Interviewer: The target is the DNA-directed RNA polymerase beta subunit from Bradyrhizobium, possibly just one domain of it: MAERLAQWRGLTRGQKIKTLIETKGADHDDIEHTMPPGTDGVVDQIERYTSEQGVVVTIVIWVDDKRDRSIVNAFDELDGPIEKFVEAI

The starting nanobody is: EVQLVESGGGLVQPGGSLTLSCAASGSTFGINTMAWYRQAPGKKRELVAGISRGGRTKYMDSVKGRFTISRDNAKNSVYLQMNSLRAEDTAVYYCAANAGGFLRPKNYWGQGTLVTVSS

Structure prediction before any mutation:
Amino acid sequence: MAERLAQWRGLTRGQKIKTLIETKGADHDDIEHTMPPGTDGVVDQIERYTSEQGVVVTIVIWVDDKRDRSIVNAFDELDGPIEKFVEAI
Amino acid sequence: EVQLVESGGGLVQPGGSLTLSCAASGSTFGINTMAWYRQAPGKKRELVAGISRGGRTKYMDSVKGRFTISRDNAKNSVYLQMNSLRAEDTAVYYCAANAGGFLRPKNYWGQGTLVTVSS
Repeated sequence: MAERLAQWRGLTRGQKIKTLIETKGADHDDIEHTMPPGTDGVVDQIERYTSEQGVVVTIVIWVDDKRDRSIVNAFDELDGPIEKFVEAI
Repeated sequence: EVQLVESGGGLVQPGGSLTLSCAASGSTFGINTMAWYRQAPGKKRELVAGISRGGRTKYMDSVKGRFTISRDNAKNSVYLQMNSLRAEDTAVYYCAANAGGFLRPKNYWGQGTLVTVSS
């Protein structure tokens, strides 16, 4: 069972972020994109699991300036500290 | 942990129909690309159908016109309607969800549900 968190490590749902590393994923049409560090995004959901994955944060990463297209990346605590991957803005 | 739970498998005669369901735990995975794979004994696991976050579908050639994938994002669920079933459709069917990851892709699999098409 997942527990929804209102905030975790200074992040909340809807928090604007920028990425700190290169990210990859598929968009809503299943087209793959590679986005550079510094790409804008937003926190979608923060959920805690009892497994070693721990807290999972889903992040929408905008592919273009119109924000018509995005990829979704998932963080879990096995990746390391989330601050290495995203920065709140 | 993140879980995908399949249901709806069973024994059916050739020409019959089944609907497979897959429920994902947590709302986080309702926005992923979802897919159905199958694996028959002694064969490699193969993609049967996929559905993107925006609802774009794809199908392996042998199931086009017979199988329909759909999703209900409000229920965090994906479905596979299987019609005109044939013996060669016999397999364990797996639900899968995929999202990009920061260090590695995040792939999630269900336990599988057995579909047997036999007289």

Designer: Every structure and every effect on binding described here is computed rather than measured.

Interviewer: Numbering sequentially along each chain, the first trial changes binder threonine 33 to serine, in CDR1. What happens?

Designer: Predicted affinity is about the same, so the parent, our best design so far, stays. Thr33 only grazes target Asp30, and serine makes no lasting contact. Elsewhere, binder Glu1 gains a backbone hydrogen bond to target Ser51, without evident benefit.

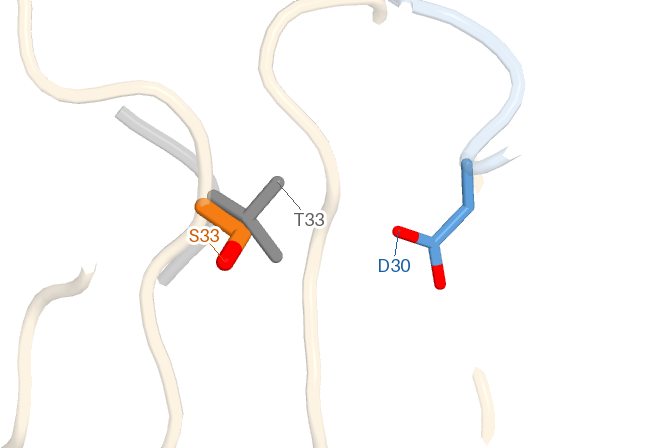
Threonine 33 to serine beside target Asp30, with the old side chain gray, the new one orange and target residues blue. In every panel, a dashed line is a polar contact in that particular model; a bond that most other predictions lack is treated as absent in the text.

Interviewer: What about glycine 101 to leucine, in CDR3?

Designer: That is expected to reduce affinity greatly. The Gly101 backbone hydrogen-bonds to target Asn73, whereas the leucine variant cannot be placed reliably on the target. The loop may need glycine's flexibility or small size here.

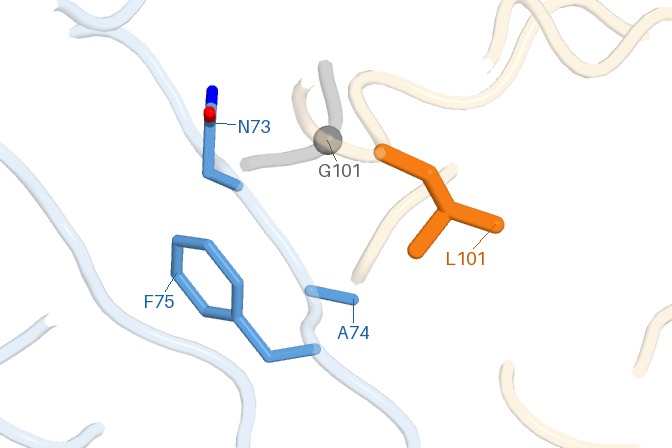
Glycine 101 to leucine, with target Asn73, Ala74 and Phe75.

Interviewer: And threonine 28 to isoleucine, in CDR1?

Designer: Predicted affinity hardly moves, and threonine stays. Its hydrogen bond to target Glu47 gives way to glancing contacts with target Glu47, Tyr49 and Thr58, which suggests that the bond is dispensable.

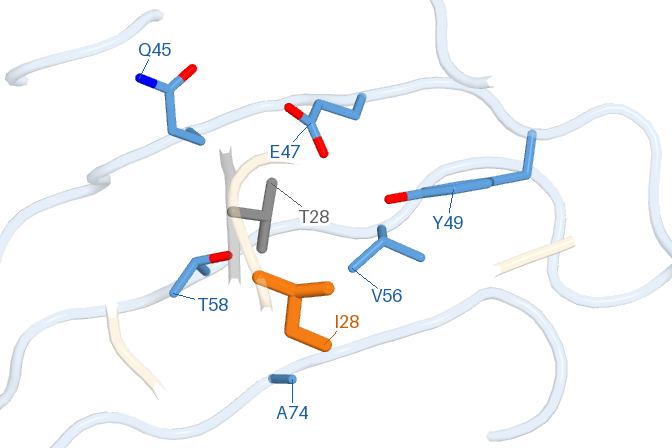
Threonine 28 to isoleucine, near target Glu47, Tyr49 and Thr58.

Interviewer: How does phenylalanine 102 to leucine fare in CDR3?

Designer: Predicted affinity is far lower. The ring nestles against target Ile21, Thr23, Ile59, Asn73, Ala74, Phe75, Phe85 and Val86, a largely hydrophobic patch. With leucine, the binding arrangement becomes uncertain. Although also nonpolar, leucine is smaller and probably cannot replace a broad aromatic face.

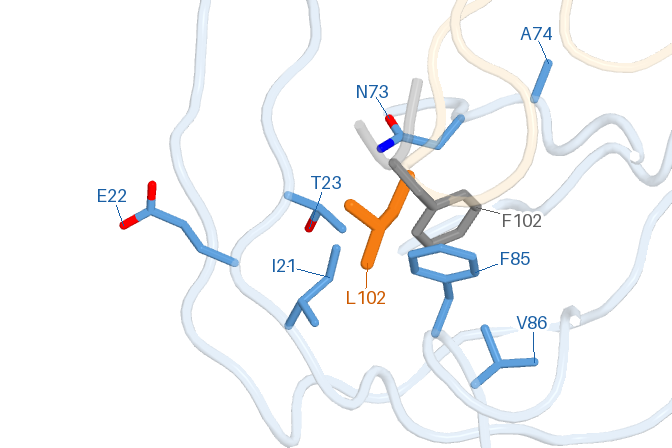
Phenylalanine 102 to leucine, overlaid on the parent's pose, with target Ile21, Phe85 and Val86.

Interviewer: What does serine 27 to phenylalanine do in CDR1?

Designer: It is expected to enhance affinity greatly, and this variant becomes the parent. Serine's hydrogen bonds to target Glu47 disappear, and the ring only brushes target Tyr49, so local contacts don't explain the gain.

Elsewhere, binder Gly26 gains a backbone hydrogen bond to target Gln53, binder Thr33 hydrogen-bonds to target Asp30, and binder Phe102 reaches target Ile61. Binder Gly100 loses its backbone bond with target Val72. The benefit may come from the whole interface settling differently.

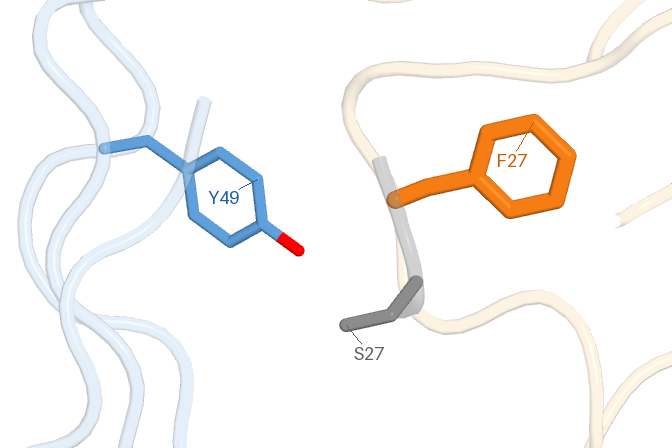
Serine 27 to phenylalanine beside target Tyr49, with the old binder overlaid on the new pose.

Interviewer: On that parent, what comes of asparagine 32 to tyrosine, also in CDR1?

Designer: Predicted affinity is essentially unchanged, so the substitution is not kept. Asn32 has no persistent partner, and the larger tyrosine merely skims target Ala74.

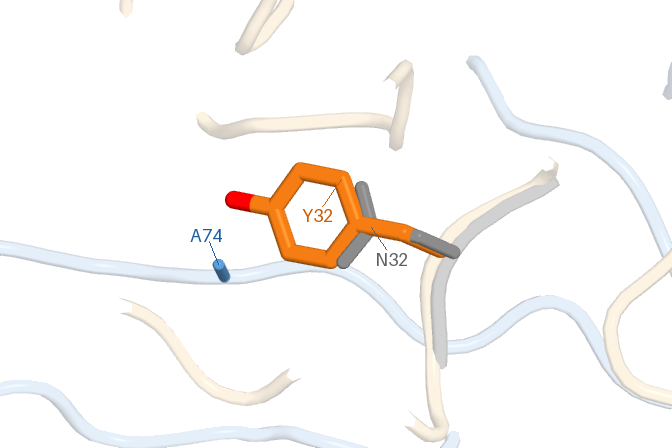
Asparagine 32 to tyrosine, with target Ala74.

Interviewer: In CDR2, what about glycine 54 to asparagine?

Designer: Predicted affinity is lower. Gly54 makes a backbone-to-backbone hydrogen bond with target His28. Asparagine rests against that histidine but loses the bond, and binder Ser52 no longer lies against target Asp29 and Asp30. Glycine probably lets this turn fit more closely.

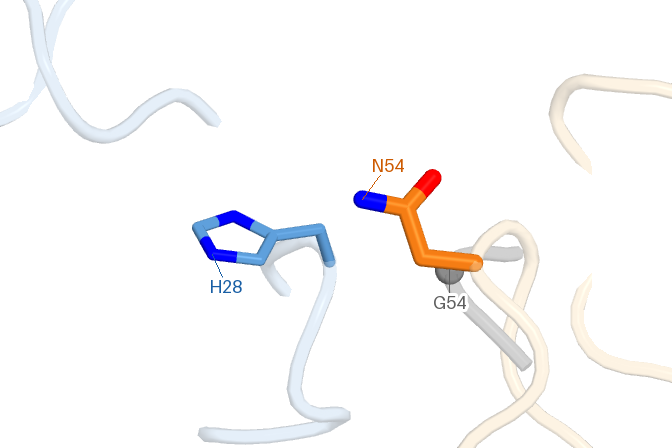
Glycine 54 to asparagine, with target His28.

Interviewer: Back in CDR1, how does threonine 33 to isoleucine do?

Designer: This substitution is expected to reduce affinity sharply. In the current parent, Thr33 hydrogen-bonds to target Asp30; with isoleucine, no dependable complex emerges. Serine, tolerated in the earlier parent, retained a hydroxyl, whereas isoleucine would put nonpolar bulk beside a carboxylate. That may account for the difference.

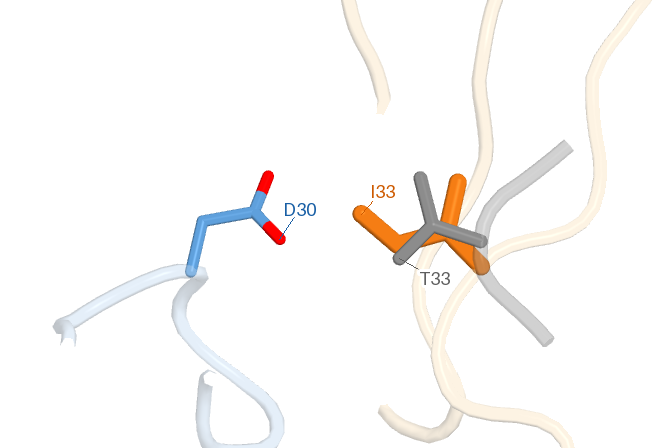
Threonine 33 to isoleucine, with target Asp30.

Interviewer: What does phenylalanine 102 to leucine do now that the binder carries Phe27?

Designer: Again, predicted affinity is far lower. The ring's hydrophobic patch now includes target Ile61, and the leucine variant still has no reliable placement. Both parents seem to depend on this ring.

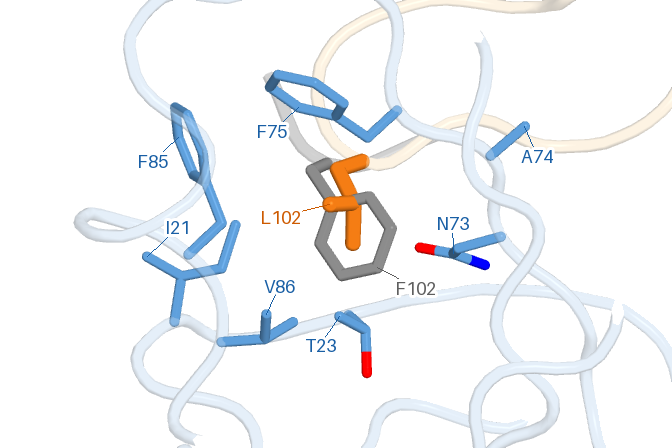
Phenylalanine 102 to leucine, among target Ile21, Phe75, Phe85 and Val86.

Interviewer: And phenylalanine 102 to histidine?

Designer: That too is expected to reduce affinity greatly. Phenylalanine's extensive packing gives way to an uncertain complex. Histidine is aromatic but smaller and more polar. Taken with leucine, this suggests that the patch needs size, flatness and hydrophobicity together.

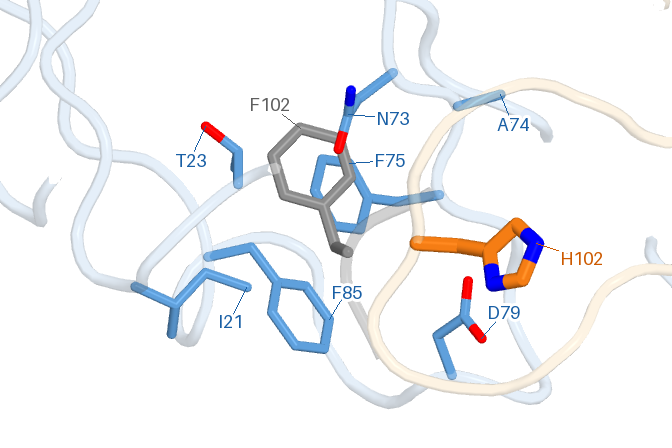
Phenylalanine 102 to histidine, among target Ile21, Phe75, Asp79 and Phe85.

Interviewer: What happens with arginine 53 to asparagine, in CDR2?

Designer: Predicted affinity is much lower. Arg53 lies against target Asp27, His28 and Val72 and hydrogen-bonds to the backbone of target Ser70. The asparagine variant cannot be positioned with confidence. Its side chain can donate hydrogen bonds too, but probably lacks the reach.

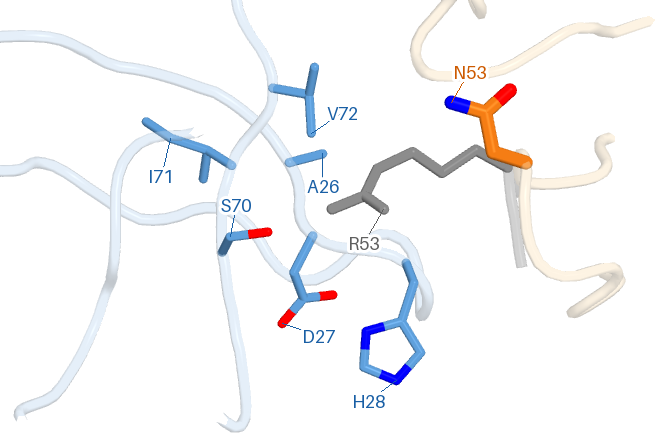
Arginine 53 to asparagine, overlaid on the parent's pose, with target Asp27, His28, Ser70 and Val72.

Interviewer: How about phenylalanine 27 to aspartate, in CDR1?

Designer: It is expected to reduce affinity by a wide margin. Where phenylalanine brushed target Tyr49, aspartate forms a salt bridge with target Arg4, contacts target Gln45 and makes a backbone hydrogen bond to target Glu47. Binder Arg56 also gains a hydrogen bond to the backbone of target Asp29.

However, the new negative charge sits near that of target Glu47. Binder Gly26, Ser52 and Phe102 also lose their respective contacts with target Gln53, Asp29 and Ile61. Repulsion and a poorer overall fit plausibly outweigh the additions.

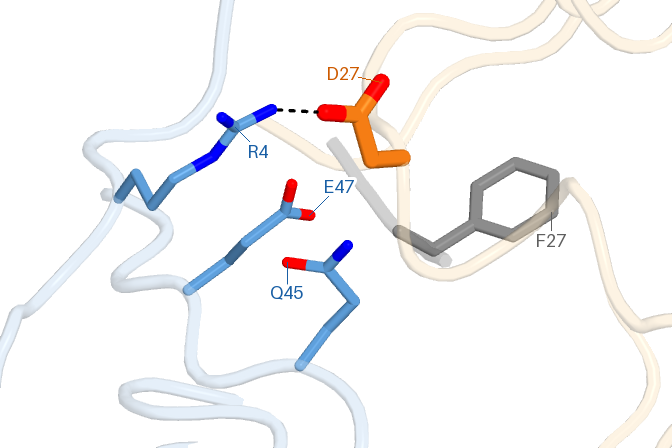
Phenylalanine 27 to aspartate near target Arg4, Gln45 and Glu47, with the old binder overlaid on the new pose.

Interviewer: What follows from glycine 100 to leucine, in CDR3?

Designer: Predicted affinity is far lower. Gly100 pairs its backbone with that of target Ala74, and leucine leaves the binding mode unresolved. As at binder position 101, a bulky side chain may keep the loop from lying along the target strand.

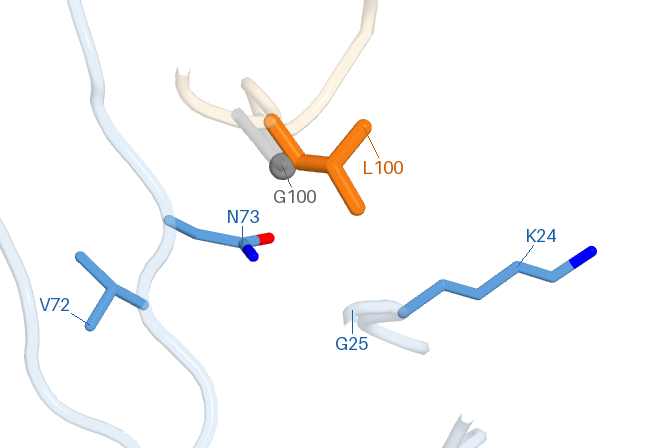
Glycine 100 to leucine, with target Lys24, Gly25, Val72 and Asn73.

Interviewer: Further along CDR3, what about lysine 106 to asparagine?

Designer: The substitution is expected to reduce affinity steeply. Lys106 rests on target Ala74 and forms salt bridges with target Asp76 and Asp79. Short, neutral asparagine scarcely reaches that alanine or Asp76, so lost charge pairing is a likely cause. Binder Gly26 also loses its bond to target Gln53, and binder Phe102 its contact with target Ile61.

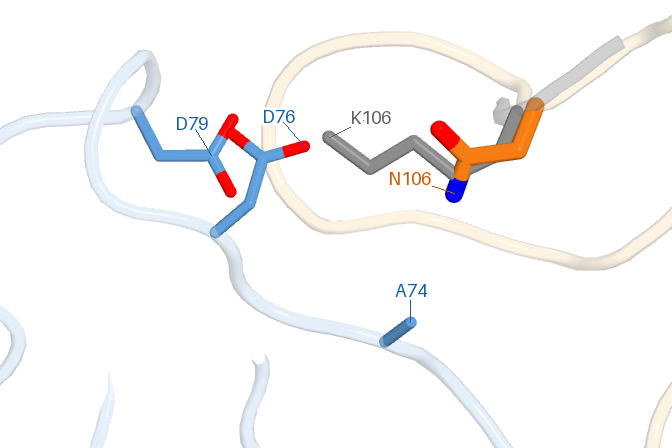
Lysine 106 to asparagine, with target Ala74, Asp76 and Asp79.

Interviewer: And lysine 58 to aspartate, in CDR2?

Designer: Predicted affinity is much lower. Lysine's salt bridge with target Asp30 vanishes, and aspartate finds no stable partner. The binder shifts, separating its Thr28 from target Thr58 and its Phe102 from target Ile61. Reversing a charge beside this acidic stretch appears to disturb distant contacts too.

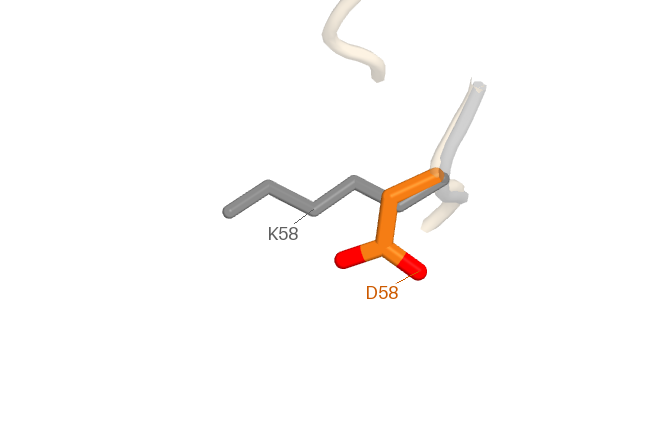
Lysine 58 to aspartate, with the old binder overlaid on the new pose and no target residue near enough to draw.

Interviewer: What does threonine 28 to histidine do in CDR1?

Designer: Predicted affinity stays about level, and the parent is retained. Thr28 hydrogen-bonds to target Glu47 and leans on target Thr58. Histidine keeps that packing and exchanges the bond for one to target Thr58 and a backbone bond to target Tyr49, apparently an even trade.

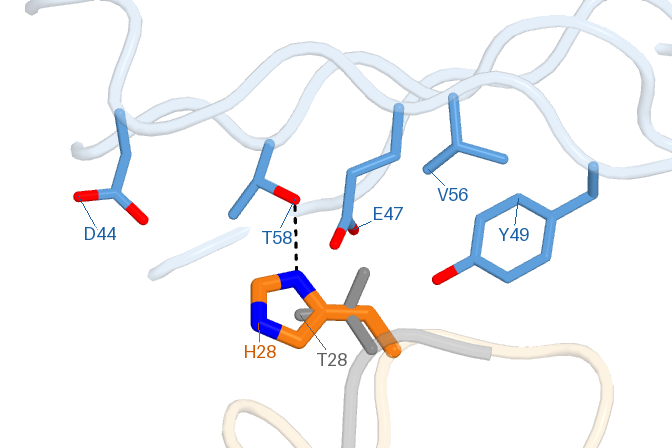
Threonine 28 to histidine, near target Glu47, Tyr49 and Thr58.

Interviewer: And threonine 28 to valine?

Designer: Predicted affinity is higher, and this becomes the parent. Valine has threonine's shape, with a methyl replacing the hydroxyl. It stays against target Thr58 and gives up the hydrogen bond to target Glu47. A compact nonpolar group may fit there without the cost of stripping water from a hydroxyl. The larger histidine and isoleucine brought no gain, although isoleucine was tried in the earlier parent.

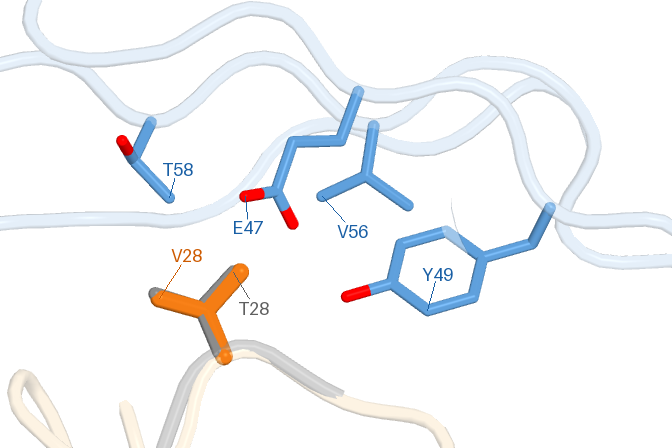
Threonine 28 to valine, near target Glu47, Tyr49, Val56 and Thr58.

Interviewer: Which design is best overall?

Designer: The one carrying serine 27 to phenylalanine and threonine 28 to valine. Its predicted affinity is far higher than the starting nanobody's, and its interface is modelled with confidence.

Its sequence is: EVQLVESGGGLVQPGGSLTLSCAASGFVFGINTMAWYRQAPGKKRELVAGISRGGRTKYMDSVKGRFTISRDNAKNSVYLQMNSLRAEDTAVYYCAANAGGFLRPKNYWGQGTLVTVSS

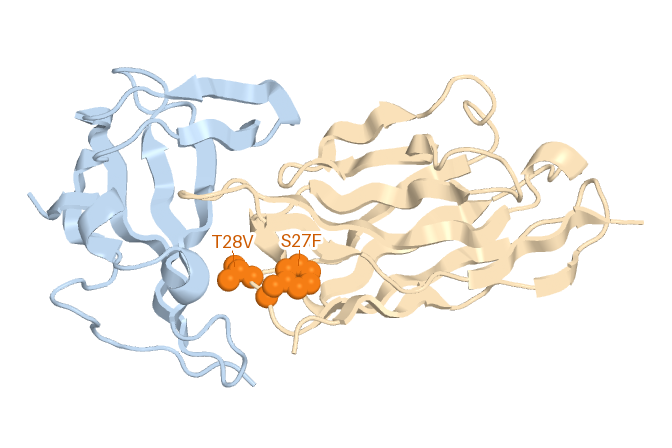
The whole final complex, with the target pale blue, the binder pale orange and the substituted binder side chains, Phe27 and Val28, as orange spheres.

Interviewer: What does this target want from a binder?

Designer: In CDR3, the predictions favor a large nonpolar ring, binder Phe102, on the hydrophobic patch around target Ile21, Phe75 and Phe85. They favor glycine at binder positions 100 and 101, and at 54 in CDR2, where the backbone itself makes the hydrogen bonds.

The acidic surfaces suit positive charges and hydrogen-bond donors: binder Lys58 and Thr33 at target Asp30, and binder Lys106 at target Asp76 and Asp79. Binder Arg53 supplies the long reach to target Ser70. In CDR1, the predictions favor compact, nonpolar Val28 alongside Phe27, whose benefit seems indirect.

On the binder, they argue against enlarging those glycines, replacing Phe102 with something smaller or more polar, shortening Arg53, or removing either lysine's positive charge. Nonpolar bulk at position 33 and a negative charge at position 27 are also disfavored. New local contacts seem to be worth little if the rest of the interface loses its fit.